# Mutating a minibinder against NinB, candidate by candidate

The target is the NinB protein from Rhodanobacteraceae, possibly a single domain of it: MTQTFTLNAGGVERADVMASAVRFIAGLPGSKSWKVEIKESRKGRTLDQNAALWAVAYPPLREATGHSVEDLHEYFCGEYFGWTEYEVMGNPRSRPIRTTTTGEDGKRDLIDARTFSDFYATVQRIAAGMGVIIPDPDPFHGDAGRWAA

The starting design is a minibinder of 70 residues: SIAEEIAREIERIVRNNPSLLRKFRRMLRAHGGDVRRMNPYMFAIFIHRLRREGIDQRDIRRLQRLLRRM

Structure prediction before any mutation:
Amino acid sequence: MTQTFTLNAGGVERADVMASAVRFIAGLPGSKSWKVEIKESRKGRTLDQNAALWAVAYPPLREATGHSVEDLHEYFCGEYFGWTEYEVMGNPRSRPIRTTTTGEDGKRDLIDARTFSDFYATVQRIAAGMGVIIPDPDPFHGDAGRWAA
Amino acid sequence: SIAEEIAREIERIVRNNPSLLRKFRRMLRAHGGDVRRMNPYMFAIFIHRLRREGIDQRDIRRLQRLLRRM
């Protein structure tokens, strides 16, 4: 379990969050070794995690099923977030309520890291039911960004 | 088999739609064309693509009923 504190640029509560982080670190048990990690907080980290879907999760599923990575993503988003119906010229059609990067209103809205982890685990679980082993997403950072939707 | 019945129904539904027919054939090629080796998730993914394309709801419901029997 990892505790995270986000110091938003220009955020009105930045000083309060800093004080909370300091108190948390000061309260850690001395009987254990602790690692403190400081990283720049930006949308690129969430996009890097999301890019693991395209670079790690979907390719083995594409090979096993013959479905495009785009069709796979739509399926998993619909199964995870739910499906909605809409009409084109009176003809009902179905699409996911949202994706990992696009909200219900159609605007860019990235899911948070906890939701992404759960979504990825759901994809892994379904793939395992098809006999496909998908590794954990941790290997992907910089280069995977070009696959982000 | 139920898998063969689903595949026949899908082929009938998409035979006059070149884009969907190509997707269907790519799905079949993933298993060397042996429909009996396909699992339910492969069909489920394709059926949802059909829903996106606006395929007749009666056909979709029939495919989903068959899929539940696998």

Every structure here is computed, and every change in binding reflects how a model rates a variant's interface, with nothing measured.

## The site

The target offers hydrophobic surface at Tyr75, Trp83, Ile126 and Met130, along with acidic side chains at Asp71, Glu74 and Glu85. The site also takes in the end of a helix and its adjoining loop, from Thr65 to His67, and a strand around Ser94.

The starting binder lays its second helix against the Thr65 region, while its third helix runs across Tyr75 toward the strand. Below, binder residues have numbers under 60 and target residues have numbers over 60. Each candidate is made from and compared with the baseline, the best design so far.

## Candidate 1: His31Phe and Asn39Asp

This candidate has phenylalanine in place of His31 and aspartate in place of Asn39. The histidine only grazes target Ala64, while the asparagine, in a loop, rests against target Met130.

Predicted affinity is far lower, and the baseline stays. The model cannot place the binder reliably, so the new contacts are unknown. A charge beside the nonpolar Met130 may be costly, but either mutation could be responsible.

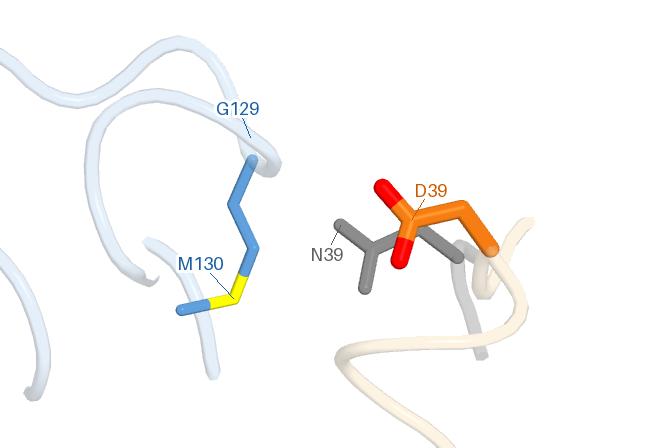
Asn39Asp is overlaid on the earlier pose near target Gly129 and Met130, with the old side chain gray, the new one orange and target residues blue. In every panel, a dashed line is a polar contact in that particular model; the text counts only contacts that most of the models share.

## Candidate 2: Tyr41Pro and Met42Leu

The third helix takes proline in place of Tyr41 and leucine in place of Met42. The tyrosine lies against target Tyr75, Ile126 and Met130. The methionine touches Thr65 and hydrogen-bonds through its backbone to His67.

Computed binding goes down sharply, and the pair is discarded. No dependable complex emerges. Proline removes an aromatic ring from a hydrophobic patch and may disturb the helix, though the leucine could also contribute.

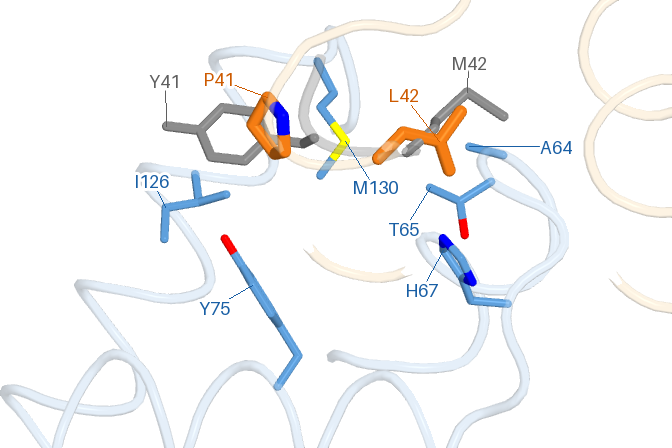
Tyr41Pro and Met42Leu appear with target Ala64, Thr65, His67, Tyr75, Ile126 and Met130.

## Candidate 3: Arg52Lys and Glu53Gln

Here the binder has lysine in place of Arg52, which forms a salt bridge with target Glu74, and glutamine in place of Glu53, which just brushes target Arg93.

The candidate ranks far worse and is dropped. Its placement on the target is uncertain. Lysine keeps the charge but lacks arginine's flat, hydrogen-bonding guanidinium group, so shape may matter here, unless the glutamine is to blame.

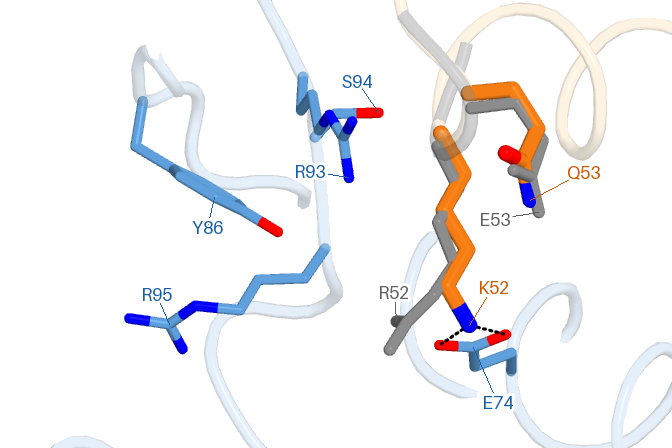
Arg52Lys and Glu53Gln are drawn with target Glu74, Tyr86 and Arg93 to Arg95.

## Candidate 4: Ala30Ser and Ala44Lys

The mutations are serine in place of Ala30 and lysine in place of Ala44. These alanines sit against target Thr65 and Tyr75, respectively.

Predicted affinity is essentially unchanged, so the baseline stands. Ser30 stays on Thr65 and adds a hydrogen bond to its backbone, while Lys44 still meets Tyr75. Both changes seem tolerated, and the new bond may merely replace one with water.

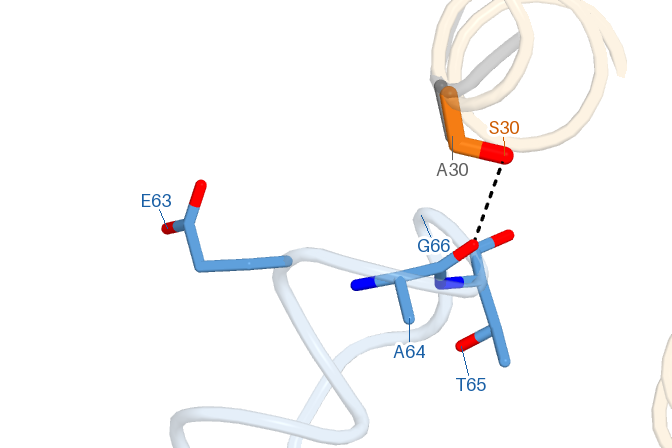
Ala30Ser is shown beside target Glu63, Ala64, Thr65 and Gly66.

## Candidate 5: Arg52His and Glu53Tyr

This candidate carries histidine in place of Arg52, the partner of target Glu74, and tyrosine in place of Glu53, at the fringe of target Arg93.

It ranks much worse, and neither mutation is kept. The model finds no convincing arrangement. Histidine is shorter than arginine and mostly neutral, so it probably cannot sustain the salt bridge, although the tyrosine's share is unknown.

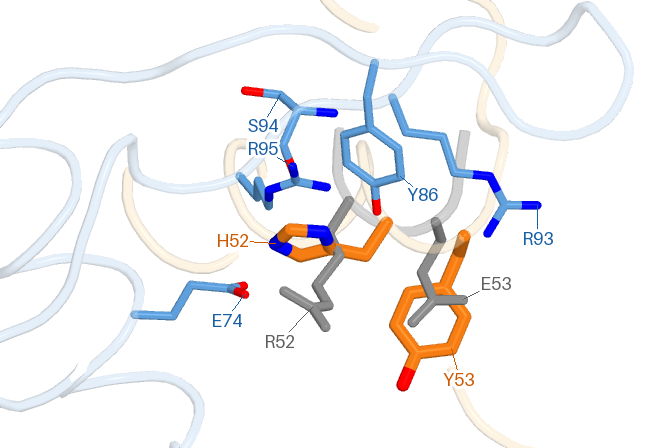
Arg52His and Glu53Tyr are superimposed on the earlier pose near target Glu74, Tyr86 and Arg93 to Arg95.

## Candidate 6: Arg26Thr, Ala30Asp and Arg51Phe

The binder receives threonine in place of Arg26, aspartate in place of Ala30 and phenylalanine in place of Arg51. Arg26 touches target Gly66, and Ala30 touches Thr65. Arg51 pairs with Glu85 and lies against Ser94, their backbones hydrogen-bonded.

Computed binding goes far down, leaving the baseline as it is. There is no trustworthy structure to inspect. Removing arginines while adding an aspartate plausibly suits this acidic site poorly.

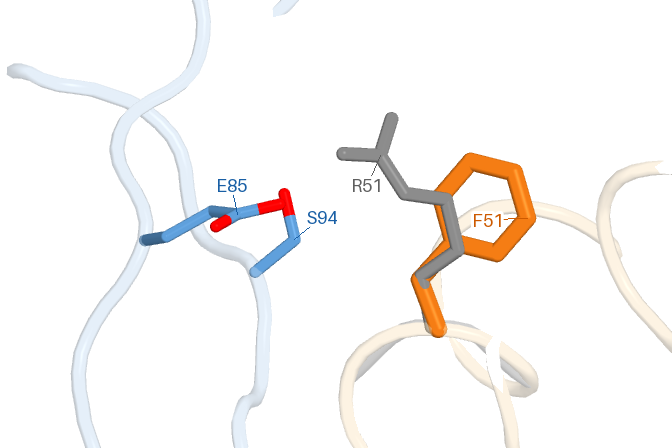
Arg51Phe is laid onto the earlier pose beside target Glu85 and Ser94.

## Candidate 7: His31Phe and Ile45Met

Phenylalanine in place of His31, near target Ala64, now comes with methionine in place of Ile45, which nestles against target His67 and Tyr75.

Predicted affinity is much lower, and the candidate is set aside. Its binding geometry is unresolved. A longer side chain may crowd position 45, but Phe31 also appears in candidate 1 and remains a suspect.

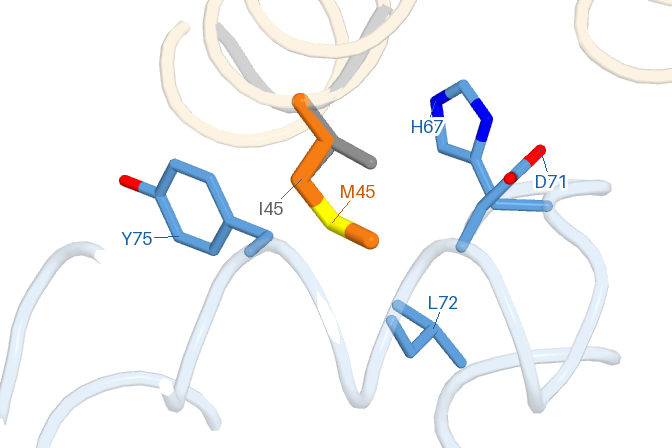
Ile45Met is overlaid on the earlier pose among target His67, Asp71, Leu72 and Tyr75.

## Candidate 8: Met42Ser and Arg51His

This candidate has serine in place of Met42, which contacts target Thr65 and His67, and histidine in place of Arg51, which engages target Glu85 and Ser94.

It ranks better and becomes the baseline. Ser42 keeps the backbone hydrogen bond to His67, and binder His31 now settles against Thr65. His51 gives up the salt bridge and lies along Arg93 and Ser94. Smaller side chains may let the binder seat more closely, though neither mutation is tested alone.

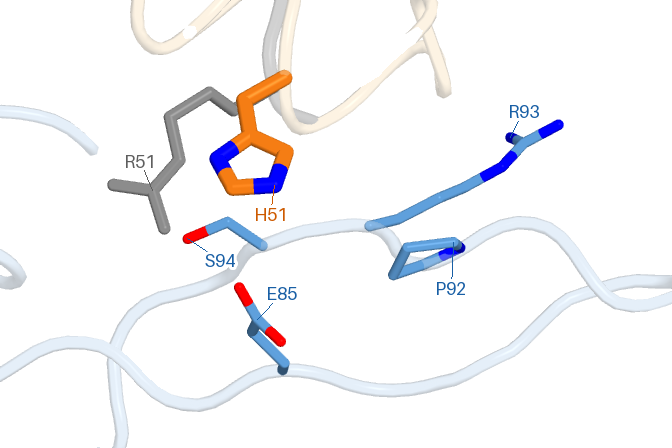
Arg51His is shown with target Glu85, Pro92, Arg93 and Ser94.

## Candidate 9: Tyr41Phe, His48Arg and Leu50Met

The third helix takes phenylalanine in place of Tyr41, arginine in place of His48 and methionine in place of Leu50. In this baseline Tyr41 touches target Ile126 and Met130, His48 touches Tyr75 and Trp83, and Leu50 has no consistent partner.

Computed binding goes up, and all three mutations carry forward. Phe41 and Arg48 keep those contacts, Arg48 adds a salt bridge to target Glu79, and Met50 stays off the interface. Nearby, binder Arg49 gains a salt bridge to Glu74, and Arg52 a hydrogen bond to Tyr86. Arginine may suit position 48 because it can lie along aromatic rings while reaching an acid, but the credit belongs to the set.

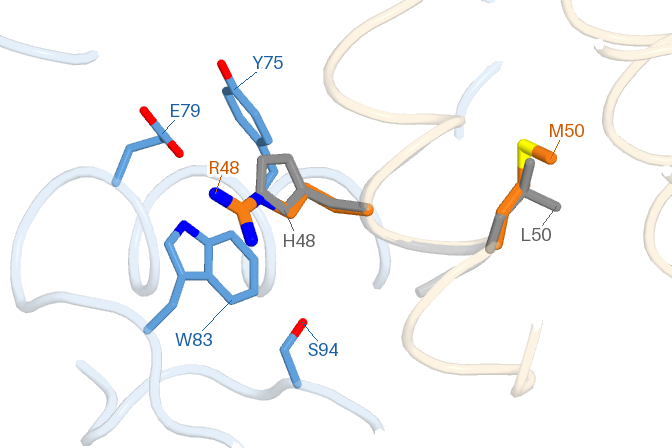
His48Arg and Leu50Met appear with target Tyr75, Glu79, Trp83 and Ser94.

## Candidate 10: Ala44Pro, Arg48His and His51Arg

Proline in place of Ala44 accompanies two reversions, histidine in place of Arg48 and arginine in place of His51. Ala44 touches target Tyr75, Arg48 spans Tyr75, Trp83 and Glu79, and His51 contacts Arg93 and hydrogen-bonds to Ser94.

Predicted affinity is far lower, so the baseline holds. Arg51 regains Glu85 and Pro44 still touches Tyr75. His48 keeps Trp83 and bonds to Glu74 but loses Tyr75 and Glu79, and binder Phe41 leaves Ile126. Proline may distort the helix, compounding the loss of Arg48 despite new hydrogen bonds from binder His31 and Asn39.

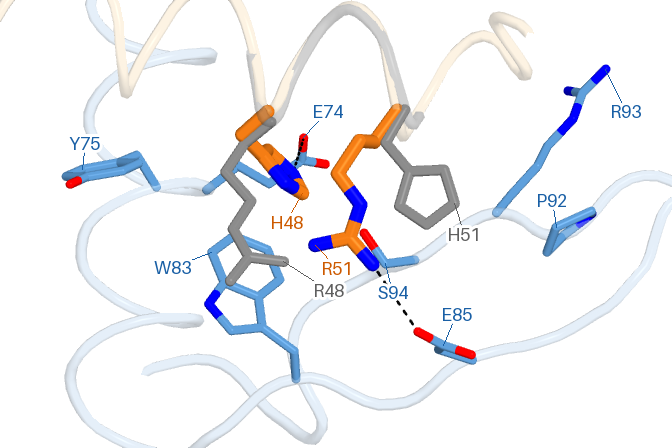
Arg48His and His51Arg are drawn with target Glu74, Tyr75, Trp83, Glu85 and Pro92 to Ser94.

## Candidate 11: Ser19Val and Glu53Asp

Here there is valine in place of Ser19, which has no regular target contact, and aspartate in place of Glu53, which skims target Arg93.

The candidate ranks about level and is not adopted. Val19 remains off the interface, and Asp53 remains marginal. The Arg49 bridge to target Glu74 and the Arg52 bond to target Tyr86 disappear, suggesting that neither is essential.

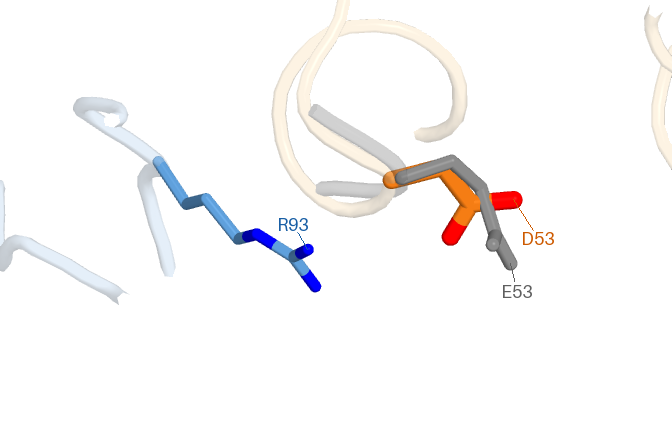
Glu53Asp is shown next to target Arg93.

## Candidate 12: Phe24Ser and Arg25Glu

The second helix receives serine in place of Phe24 and glutamate in place of Arg25. Neither original residue makes lasting contact with the target.

Computed binding goes down steeply, and the mutations are dropped. The new residues also stay clear of the target, yet their neighbors' contacts shift. Binder Lys23 loses its salt bridge to Asp71, Ala30 and His31 leave Thr65, and Arg26 nears the like-charged target Arg62. Phe24 may support the binder's core, or the charge reversal may unsettle the helix's placement.

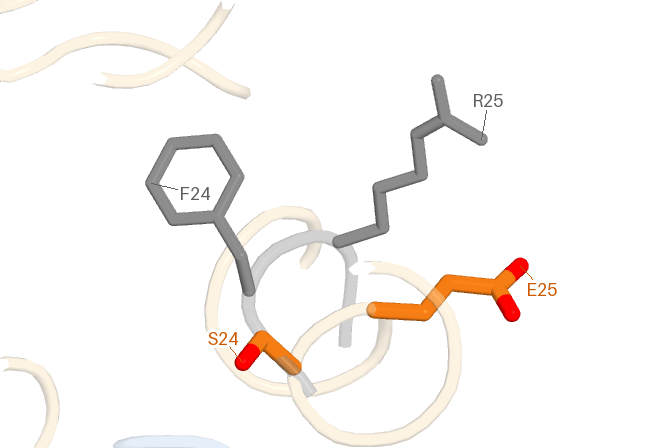
Phe24Ser and Arg25Glu are shown with no target residue near enough to draw.

## Candidate 13: Arg48His and His51Glu

This candidate has histidine in place of Arg48, which meets target Tyr75, Trp83 and Glu79, and glutamate in place of His51, which meets target Arg93 and Ser94.

Predicted affinity is lower, and the baseline remains. Glu51 keeps the strand contacts, but binder Gln57 loses a hydrogen bond to target Glu85. His48 touches Glu74, Trp83 and Ser94 while giving up Tyr75 and Glu79. As in candidate 10, losing arginine's reach is a likely cost.

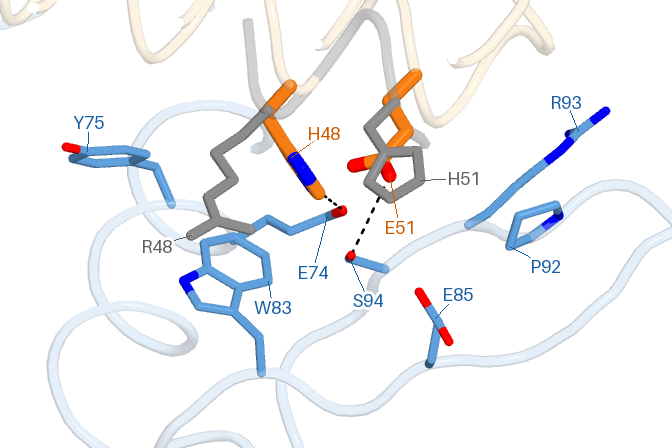
Arg48His and His51Glu appear with target Glu74, Tyr75, Trp83, Glu85 and Pro92 to Ser94.

## Candidate 14: Ser42Ala and Arg52Glu

The mutations are alanine in place of Ser42, whose backbone bonds to target His67, and glutamate in place of Arg52, which pairs with target Glu74 and hydrogen-bonds to Tyr86 and Arg93.

This pair ranks worse and is not kept. Ala42 preserves the backbone bond. Glu52 loses the arginine's interactions and puts a negative charge beside Glu74, and binder Gln57 again loses Glu85. Charge repulsion is a likely contributor.

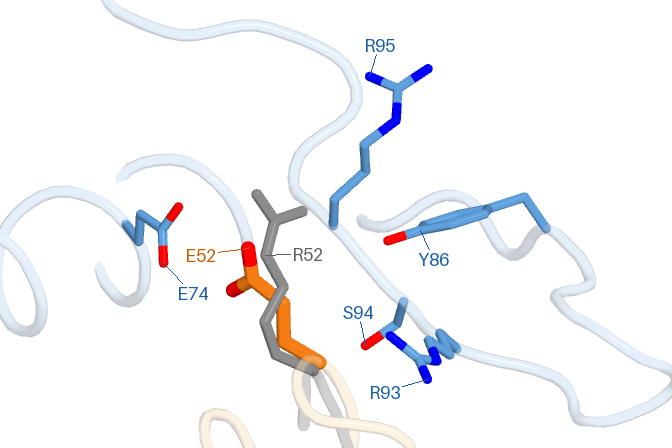
Arg52Glu is drawn with target Glu74, Tyr86 and Arg93 to Arg95.

## Candidate 15: Phe41Ala and Arg48Val

The binder takes alanine in place of Phe41, which rests on target Ile126 and Met130, and valine in place of Arg48, the partner of target Tyr75, Trp83 and Glu79.

Predicted affinity is much lower, and the baseline is retained. Ala41 hardly reaches Met130, while Val48 keeps the aromatic contacts but cannot form a salt bridge. Lost hydrophobic burial and lost charge pairing may both matter.

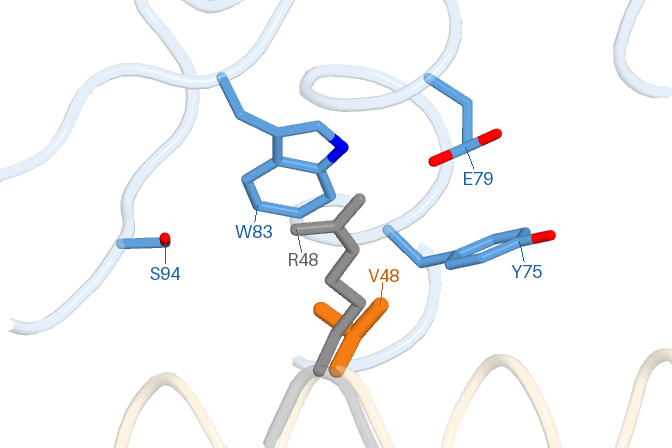
Arg48Val is shown with target Tyr75, Glu79, Trp83 and Ser94.

## Candidate 16: Glu5Arg and Ile45Val

This candidate has arginine in place of Glu5, in the first helix and off the interface, and valine in place of Ile45, which touches target His67 and Tyr75.

Computed binding goes up, and both mutations join the baseline. Val45 keeps those contacts and adds Asp71, while binder Phe41 now also reaches Thr65, Leu72 and Tyr75. Trimming position 45 may let the ring sink deeper. Arg5 finds no stable partner, but its charge could help at a distance.

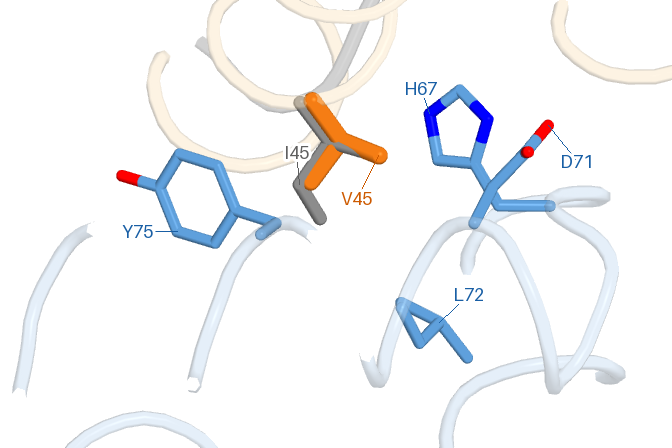
Ile45Val appears among target His67, Asp71, Leu72 and Tyr75.

## The final design

Candidate 16 is the overall best, ranking far better than the start with a confidently predicted interface. It carries Arg5, Phe41, Ser42, Val45, Arg48, Met50 and His51.

Its sequence is: SIAERIAREIERIVRNNPSLLRKFRRMLRAHGGDVRRMNPFSFAVFIRRMHREGIDQRDIRRLQRLLRRM

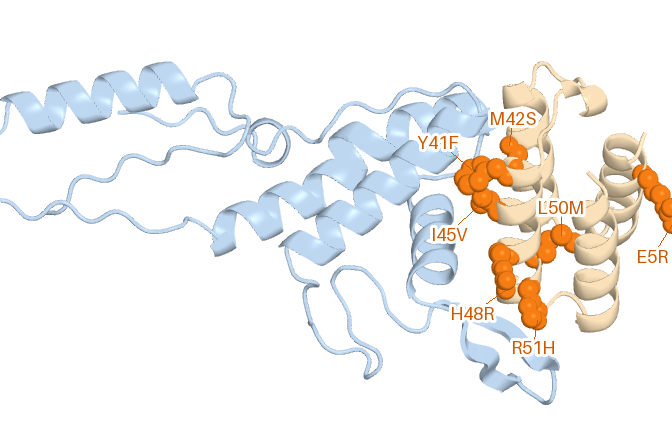
The final complex shows the target in pale blue and the binder in pale orange, with side chains that differ from the start as orange spheres.

## What this target wants from a binder

Because the mutations come in groups, preferences at single positions are inferences. The predictions favor an interface carried by the binder's third helix, with an aromatic ring at position 41 filling the target patch of Leu72, Tyr75, Phe76, Ile126 and Met130. They favor compact neighbors, serine at 42 and valine at 45, beside target His67.

The target's acids call for positive partners: Lys23 and Arg49 at Asp71, Arg49 and Arg52 at Glu74, and Arg48 at Glu79, where it also covers Tyr75 and Trp83. Along the target strands, the predictions favor histidine at 51 against Pro92 to Ser94, with Gln57 bonding to Glu85. Binder positions 19, 30, 44 and 53 tolerate some change.

The predictions argue against proline in the third helix, acids at 30, 51 or 52, phenylalanine at 31, and shrinking the ring at 41. They also disfavor replacing Arg48 or Arg52, the latter even with lysine. Finally, they favor preserving Phe24 and Arg25, a pair that makes no regular target contact yet appears to keep the second helix in position.